# Mutating a nanobody against a hydrolase

The target was a hydrolase, possibly a single domain of it: MLRVEDSVVVLIDVQGKLAELMHEKEQLYQQLKILLRGARVLEVPILWLEQYPQGLGPTVPEISALLEGLEPIDKTSFSACGAEQFQQALRDVDRSTVVVAGIEGHVCVYQTVQDLLVAGFSVEVVGDAVSSRTAANRRAGLERMERLGAGMVTVEMVLFEWLREAGTAAFKEISKLVR

The starting binder was this nanobody, numbered sequentially along its chain: QVQLVESGGGLVQAGGSLRLSCAVSGRTSSIKAMGWFRQAPGKEREFVATITWKRGNPLYADSVKGRFTISRDTAKNMVFLQMNSLKIEDTALYYCAVAERPLVIGGPRPSDYDYWGQGTQVTVSS

Computed backbone of the complex, before any changes:
């Protein structure tokens, strides 16, 4: 069961024109927003990655608007683990469970998840907050990550595991996000 | 070794404005974010605003959102807080702070900041 105090969200490369080309883009953006807002309500740390932003552009505005006070970690490696700044951020937050979302499911997401599993993290891939330019590549990436030992979850599964119970102020805020 | 010096505090009437400045000296190559906190007598230090150094991405406490603006000048290693529409409850000692690690939590806490100034007093009168 996911716990707030053991979790870190890793948001991968939701940038520019590439993000606009994702399979089921509208649903992807909606689920990313719900995840990020929920993480903020519950004070789960967020590590924010951008791939080569000089070339691919910044994170799309409707996602970056939810990341106030945060700075992206730039990378040129496909795996986020190839960036020393990301490795240091992982050590600094000192969390054992990584909740992964972003694009593309078969490239940067997949390679990051593989490296995190090798490094000994528990990894939960948020399947409805991960996409690729094609449905086939999204499916192949998710299936591969599952076979490697990553958990497959949805945004609501993550949020309700973190909440544990109804009737709190946090529950009321999260319930509004998912209606 | 980082040193912070706040300035711009003072006495102002409710509805008025003040602009706080904070200059950073010493080893400044590690700055990842700068922020403002405040402390009223008998209360805990509370978050006011923060800004990331590279992108200039700000975050504000709900109590000051729409009234206060944080900005930075990376060339001069300065951060500023423009405070408009001041209220009596804004009276406090205002502290500038530096984080040498990226902020990763959406609600900054004092423990996220590594160096602090001595503070500048802001007093809002009716």

All structures and binding outcomes described here were predicted by computation rather than measured.

Trial 1. Predicted binding deteriorated sharply after L103G in the binder's CDR3. L103 had only grazed target G69 and L70, yet the glycine variant could not be placed reliably on the target. Such light contacts did not explain so large a loss, although glycine may have made the loop too flexible. The starting design remained the current lead.

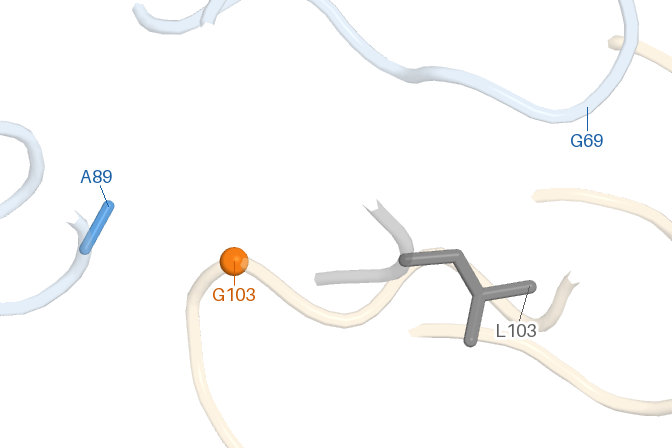
L103G overlaid on the earlier design's pose near target G69 and A89, with the old side chain in gray, the new residue in orange and the target's residues in blue. In every panel, a dashed line is a polar contact in that particular model; the text counts only contacts that most of the models share.

Trial 2. For R55Y in CDR2, the predicted verdict was a severely impaired binder. R55 had formed a salt bridge with target E50, rested against E71 and P72, and hydrogen-bonded to E71 through its own backbone. The variant had no dependable binding mode. Tyrosine offers packing surface but no positive charge, which probably mattered beside these acidic target residues.

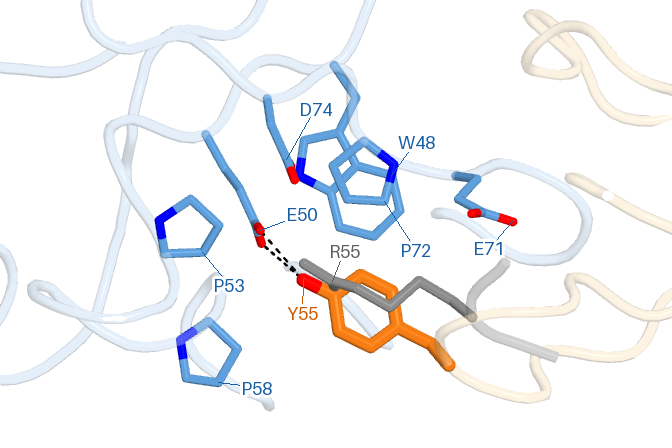
R55Y with target E50, E71, P72 and D74 among the surrounding residues.

Trial 3. Given N57D in CDR2, the variant was expected to fall short of the current lead. N57 had hydrogen-bonded to the backbone of target L67 and L70 and lain against E68, whereas the variant's position was uncertain. Aspartate has nearly the same shape, but it cannot donate hydrogen bonds as the amide does, and its charge may have been unwelcome beside target E68.

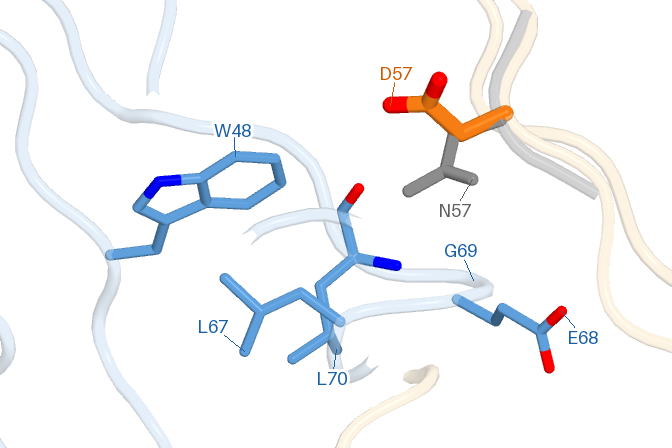
N57D overlaid on the earlier pose, with target W48 and L67 to L70.

Trial 4. Modelled binding fell steeply after the CDR2 pair T52N and N57M. T52 had nestled against target G69, L70 and E71 and hydrogen-bonded to E71, while N57 held the backbone of the same loop. No convincing complex emerged. Methionine could not have reproduced the amide's hydrogen bonds, but either mutation may have caused the loss.

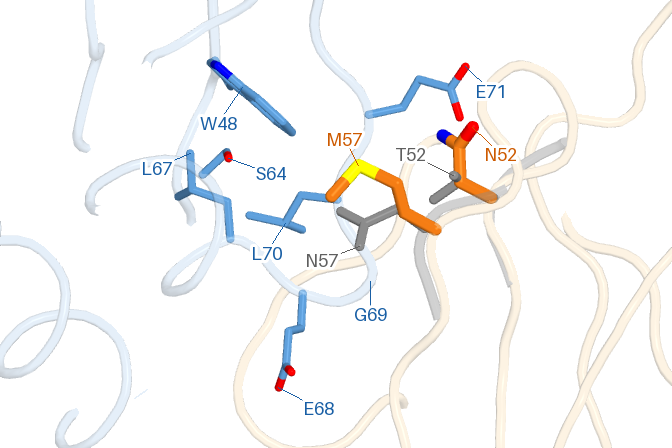
T52N and N57M overlaid on the earlier pose, with target W48, S64 and L67 to E71.

Trial 5. The variant carrying V104N and G106Y in CDR3 was predicted to be an impaired binder. V104 had sat against target P45, L47 and V93, with a backbone-to-backbone hydrogen bond to I46, and G106 had just brushed target R40. The new contacts could not be established. A polar amide may have suited that hydrophobic patch poorly, or tyrosine may have crowded the loop.

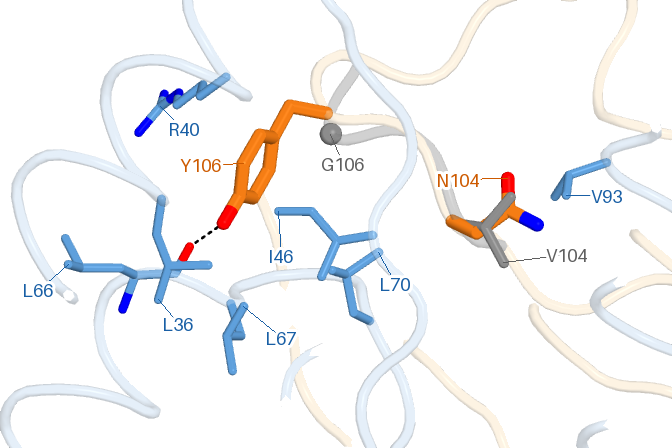
V104N and G106Y with target residues including R40, I46, L70 and V93.

Trial 6. With T52I and K54H in CDR2, the variant was expected to fall far short of the current lead. Besides the hydrogen bond from T52 to target E71, the lead had used K54 to contact E71 and form a salt bridge with target D74. The variant found no reliable placement. Removing the hydroxyl and replacing lysine with a mostly neutral histidine were both plausible causes.

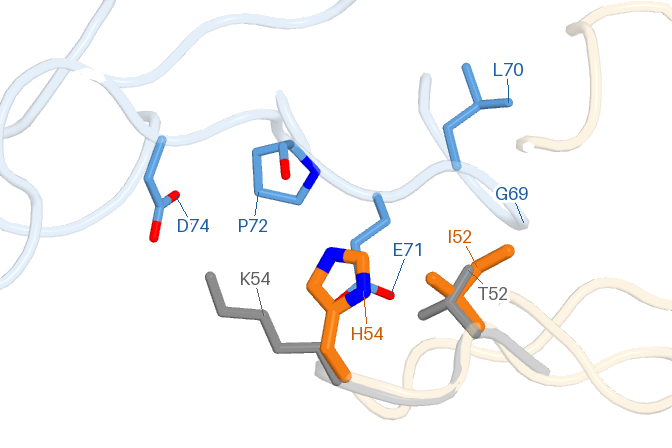
T52I and K54H overlaid on the earlier pose, with target G69 to P72 and D74.

Trial 7. Computed binding deteriorated greatly after T52H in CDR2 and R101M in CDR3. R101 had leaned on target D92 and formed a salt bridge with it, which methionine cannot do. Histidine may also have been too bulky where T52 met target G69 to E71. No trustworthy arrangement was found, and the two effects could not be separated.

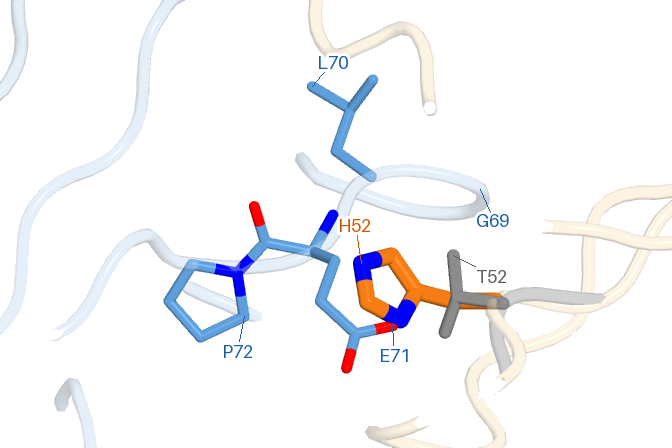
T52H overlaid on the earlier pose, with target G69, L70, E71 and P72.

Trial 8. For I105S in CDR3, the predicted verdict was an improved binder. I105 had packed against target P45, whereas serine made only glancing contact with R40, E43, P45 and L70. No strong new interaction accounted for the gain, though a polar side chain may have been more comfortable among these charged neighbours. The I105S variant became the current lead.

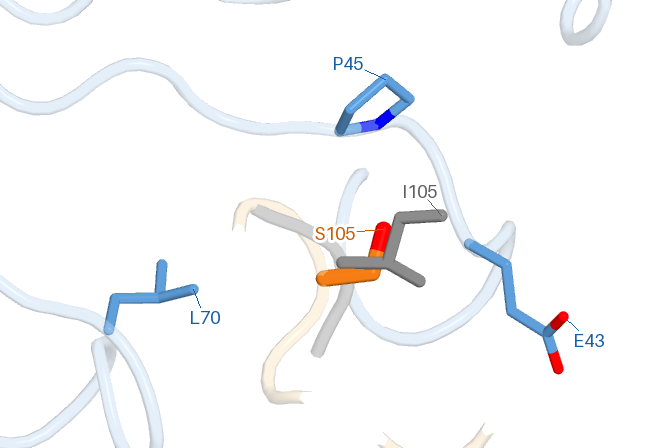
I105S with target E43, P45 and L70.

Trial 9. Given G56A in CDR2 and P102Y in CDR3, the variant was expected to surpass the current lead. P102 had scarcely reached target Q85, but tyrosine lay against E71, I73 and Q85. A56 lightly touched target E71 where glycine had made no steady contact, and binder K54 stopped packing against E71. The broad aromatic surface seemed the likelier source of the gain, but neither mutation was tested alone. Both were carried forward alongside I105S.

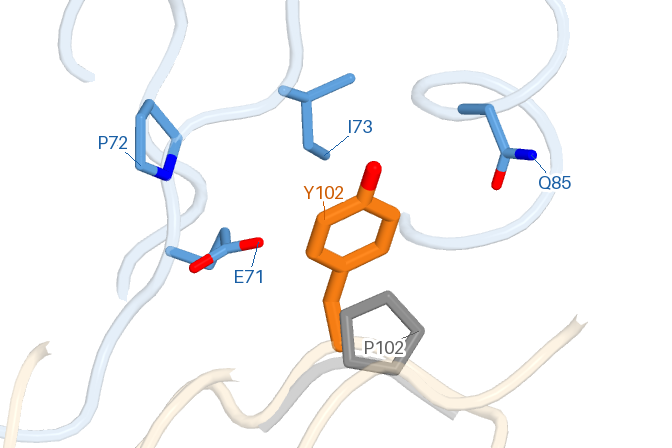
P102Y with target E71, P72, I73 and Q85.

Trial 10. Predicted binding improved after S105Y in CDR3. In the current lead, serine had only skimmed target R40 and L70. Tyrosine packed against target E43 and P45 and hydrogen-bonded to R95, while its backbone bonded to R40. It may have combined the packing once supplied by isoleucine with a hydroxyl that reached farther than serine's. The current lead now carried A56, Y102 and Y105.

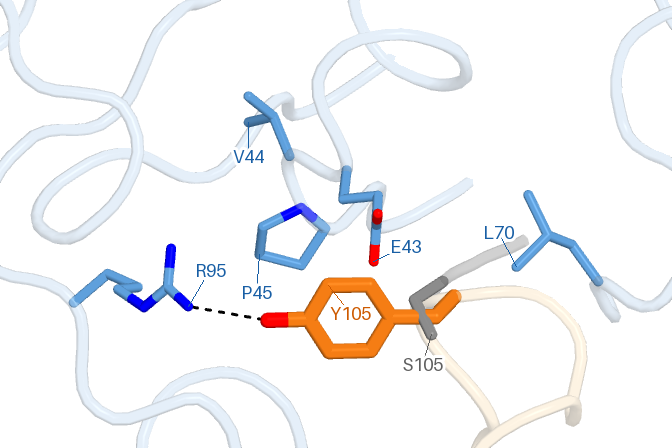
S105Y with target E43, V44, P45, L70 and R95.

Trial 11. Combining R55Y in CDR2 with the reversion Y102P in CDR3 gave a binder predicted to be severely impaired. In the current lead, R55 formed salt bridges with target E50 and D74, and Y102 supplemented its packing with a hydrogen bond to target Q85. The variant gave up both the charge and that aromatic ring, and could not be positioned with confidence. R55Y alone had been very damaging in trial 2, so the cost of the reversion remained unknown.

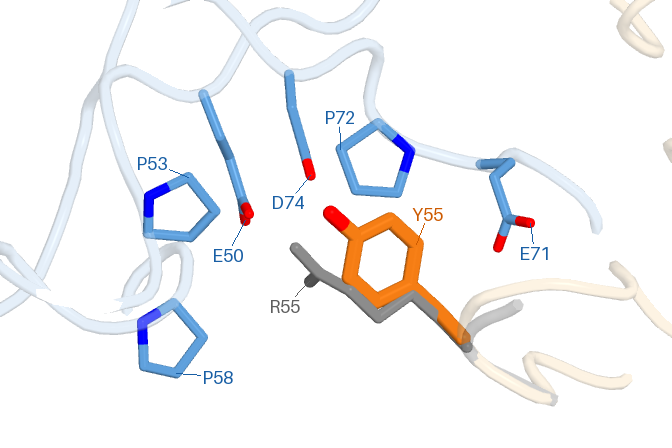
R55Y overlaid on the earlier pose, with target residues including E50, E71, P72 and D74.

Trial 12. With N57T in CDR2, the variant was expected to bind far less well than the current lead. Threonine merely brushed target G69 and L70, losing the hydrogen bonds to the L67 and L70 backbone and the packing against E68. Binder R101 regained contact with target D92, without making up the difference. Together with N57D, this suggested that polarity was not enough and that the site needed the reach and donor group of asparagine.

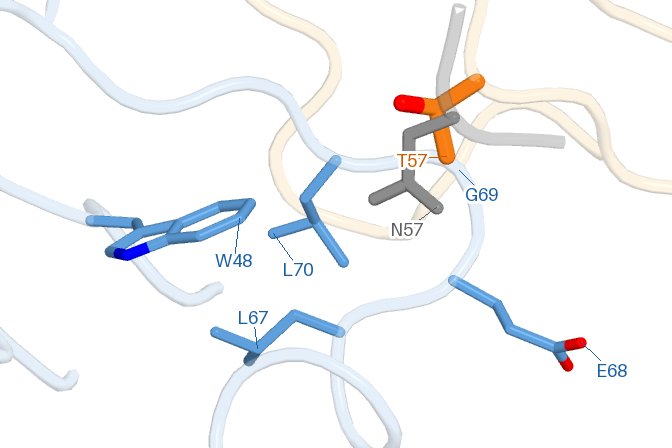
N57T with target W48, L67, E68, G69 and L70.

Trial 13. Modelled binding dropped sharply after R55E in CDR2 and Y105W in CDR3. Glutamate reversed the charge that had paired with target E50 and D74, probably turning attraction into repulsion. Tryptophan kept an aromatic ring but lacked the hydroxyl of Y105, which had hydrogen-bonded to target R95. The complex was too uncertain to interpret, and the pairing left open whether tryptophan alone would have been tolerated.

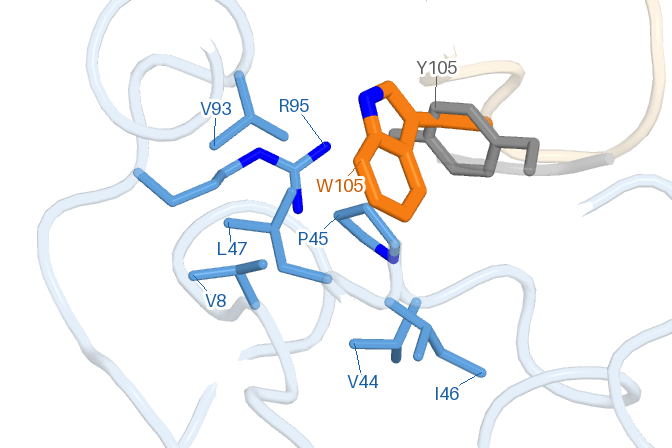
Y105W overlaid on the earlier pose, with target residues including V44, P45, V93 and R95.

Trial 14. For T50Y and N57Y in CDR2, the computed verdict was a greatly impaired binder. Binder T50 had made only slight contact with target G69, while N57 had bonded to the backbone on either side of it. No well-defined binding mode remained. Two large rings may have crowded this target loop, although losing asparagine could have been enough by itself.

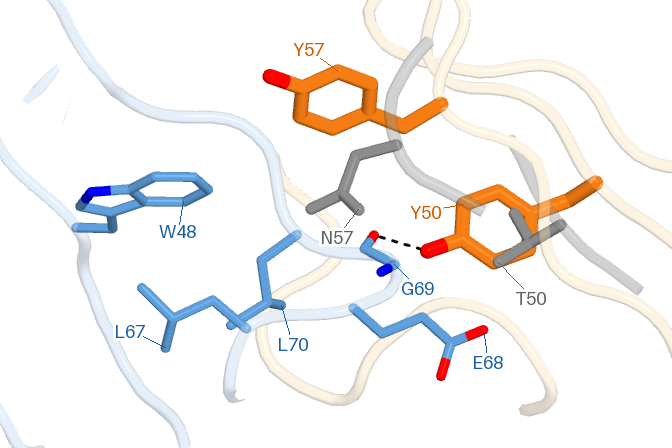
N57Y and T50Y with target W48 and L67 to L70.

Trial 15. Given T52I alone in CDR2, the variant was expected to fall far below the current lead. Isoleucine still packed against target G69, L70 and E71, but the hydrogen bond to E71 disappeared. The backbones of binder K54 and R55 also lost their bonds to E71, and K54 lost its salt bridge with target D74. The threonine hydroxyl therefore appeared to organize a polar network that packing alone could not sustain.

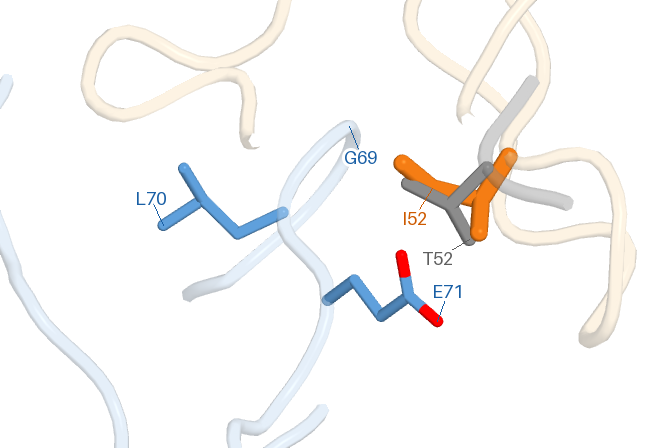
T52I with target G69, L70 and E71.

Trial 16. Predicted binding deteriorated after K54Y and A56S in CDR2. Y54 kept the backbone hydrogen bond to target E71 and added packing there, but the salt bridge with D74 was gone. S56 lost alanine's faint contact with E71. The missing charge was a plausible cause, although serine could have contributed.

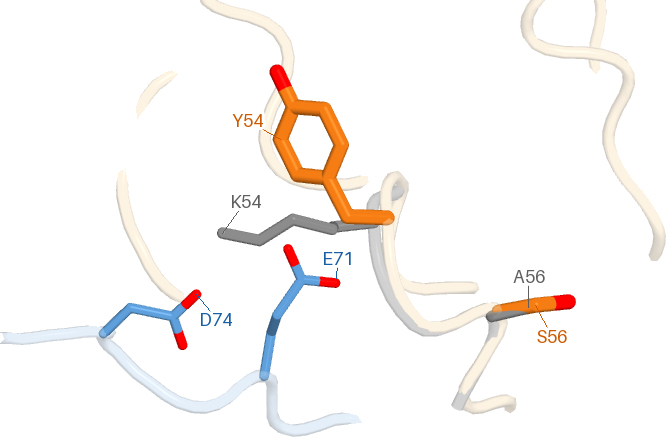
K54Y and A56S with target E71 and D74.

Trial 17. The L103Y variant, mutated in CDR3, was predicted to be a much poorer binder. Like leucine, tyrosine only grazed target G69 and L70, adding a light touch on I46. Binder W53 gained a backbone hydrogen bond to target E71, but Y105 lost its bonds to target R40 and R95 and its packing against E43. Since both glycine and tyrosine fared badly here, leucine may have had the size needed to hold CDR3 in shape.

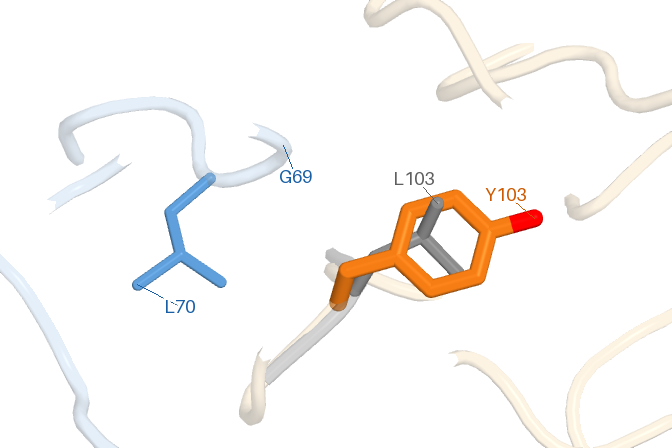
L103Y with target G69 and L70.

The best design overall came from trial 10. It differed from the start by G56A, P102Y and I105Y, had a confidently modelled interface, and was predicted to bind far better than the starting nanobody.

Its sequence was: QVQLVESGGGLVQAGGSLRLSCAVSGRTSSIKAMGWFRQAPGKEREFVATITWKRANPLYADSVKGRFTISRDTAKNMVFLQMNSLKIEDTALYYCAVAERYLVYGGPRPSDYDYWGQGTQVTVSS

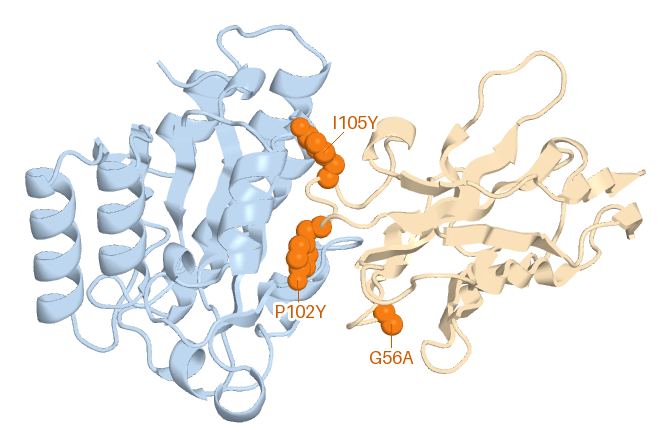
The whole final complex, with the target in pale blue, the binder in pale orange and the side chains that differ from the start as orange spheres.

The predictions favored a binder whose CDR2 met the target's L67 to D74 stretch with precise polar contacts. Binder position 52 called for threonine, with its hydroxyl bonded to target E71, and position 57 for asparagine, with its amide bonded to the target backbone. Positive side chains suited positions 54 and 55, opposite target D74 and E50, with the clearer evidence for R55. Binder P58 and L59 also contacted this stretch but were never varied.

In CDR3, the predictions favored tyrosines that could both pack and hydrogen-bond: Y105 against target E43, P45 and R95, and Y102, introduced together with A56, against target E71, I73 and Q85. Between them, the best design kept leucine at 103 and hydrophobic V104 against target P45 and L47. Binder R109 formed a salt bridge with target E43, while the starting bridge from R101 to target D92 was no longer present. The changes to avoid were removing CDR2's positive charges, replacing T52 or N57 even with residues of similar size, and exchanging L103 for something much smaller or bulkier, however little it seemed to touch the target.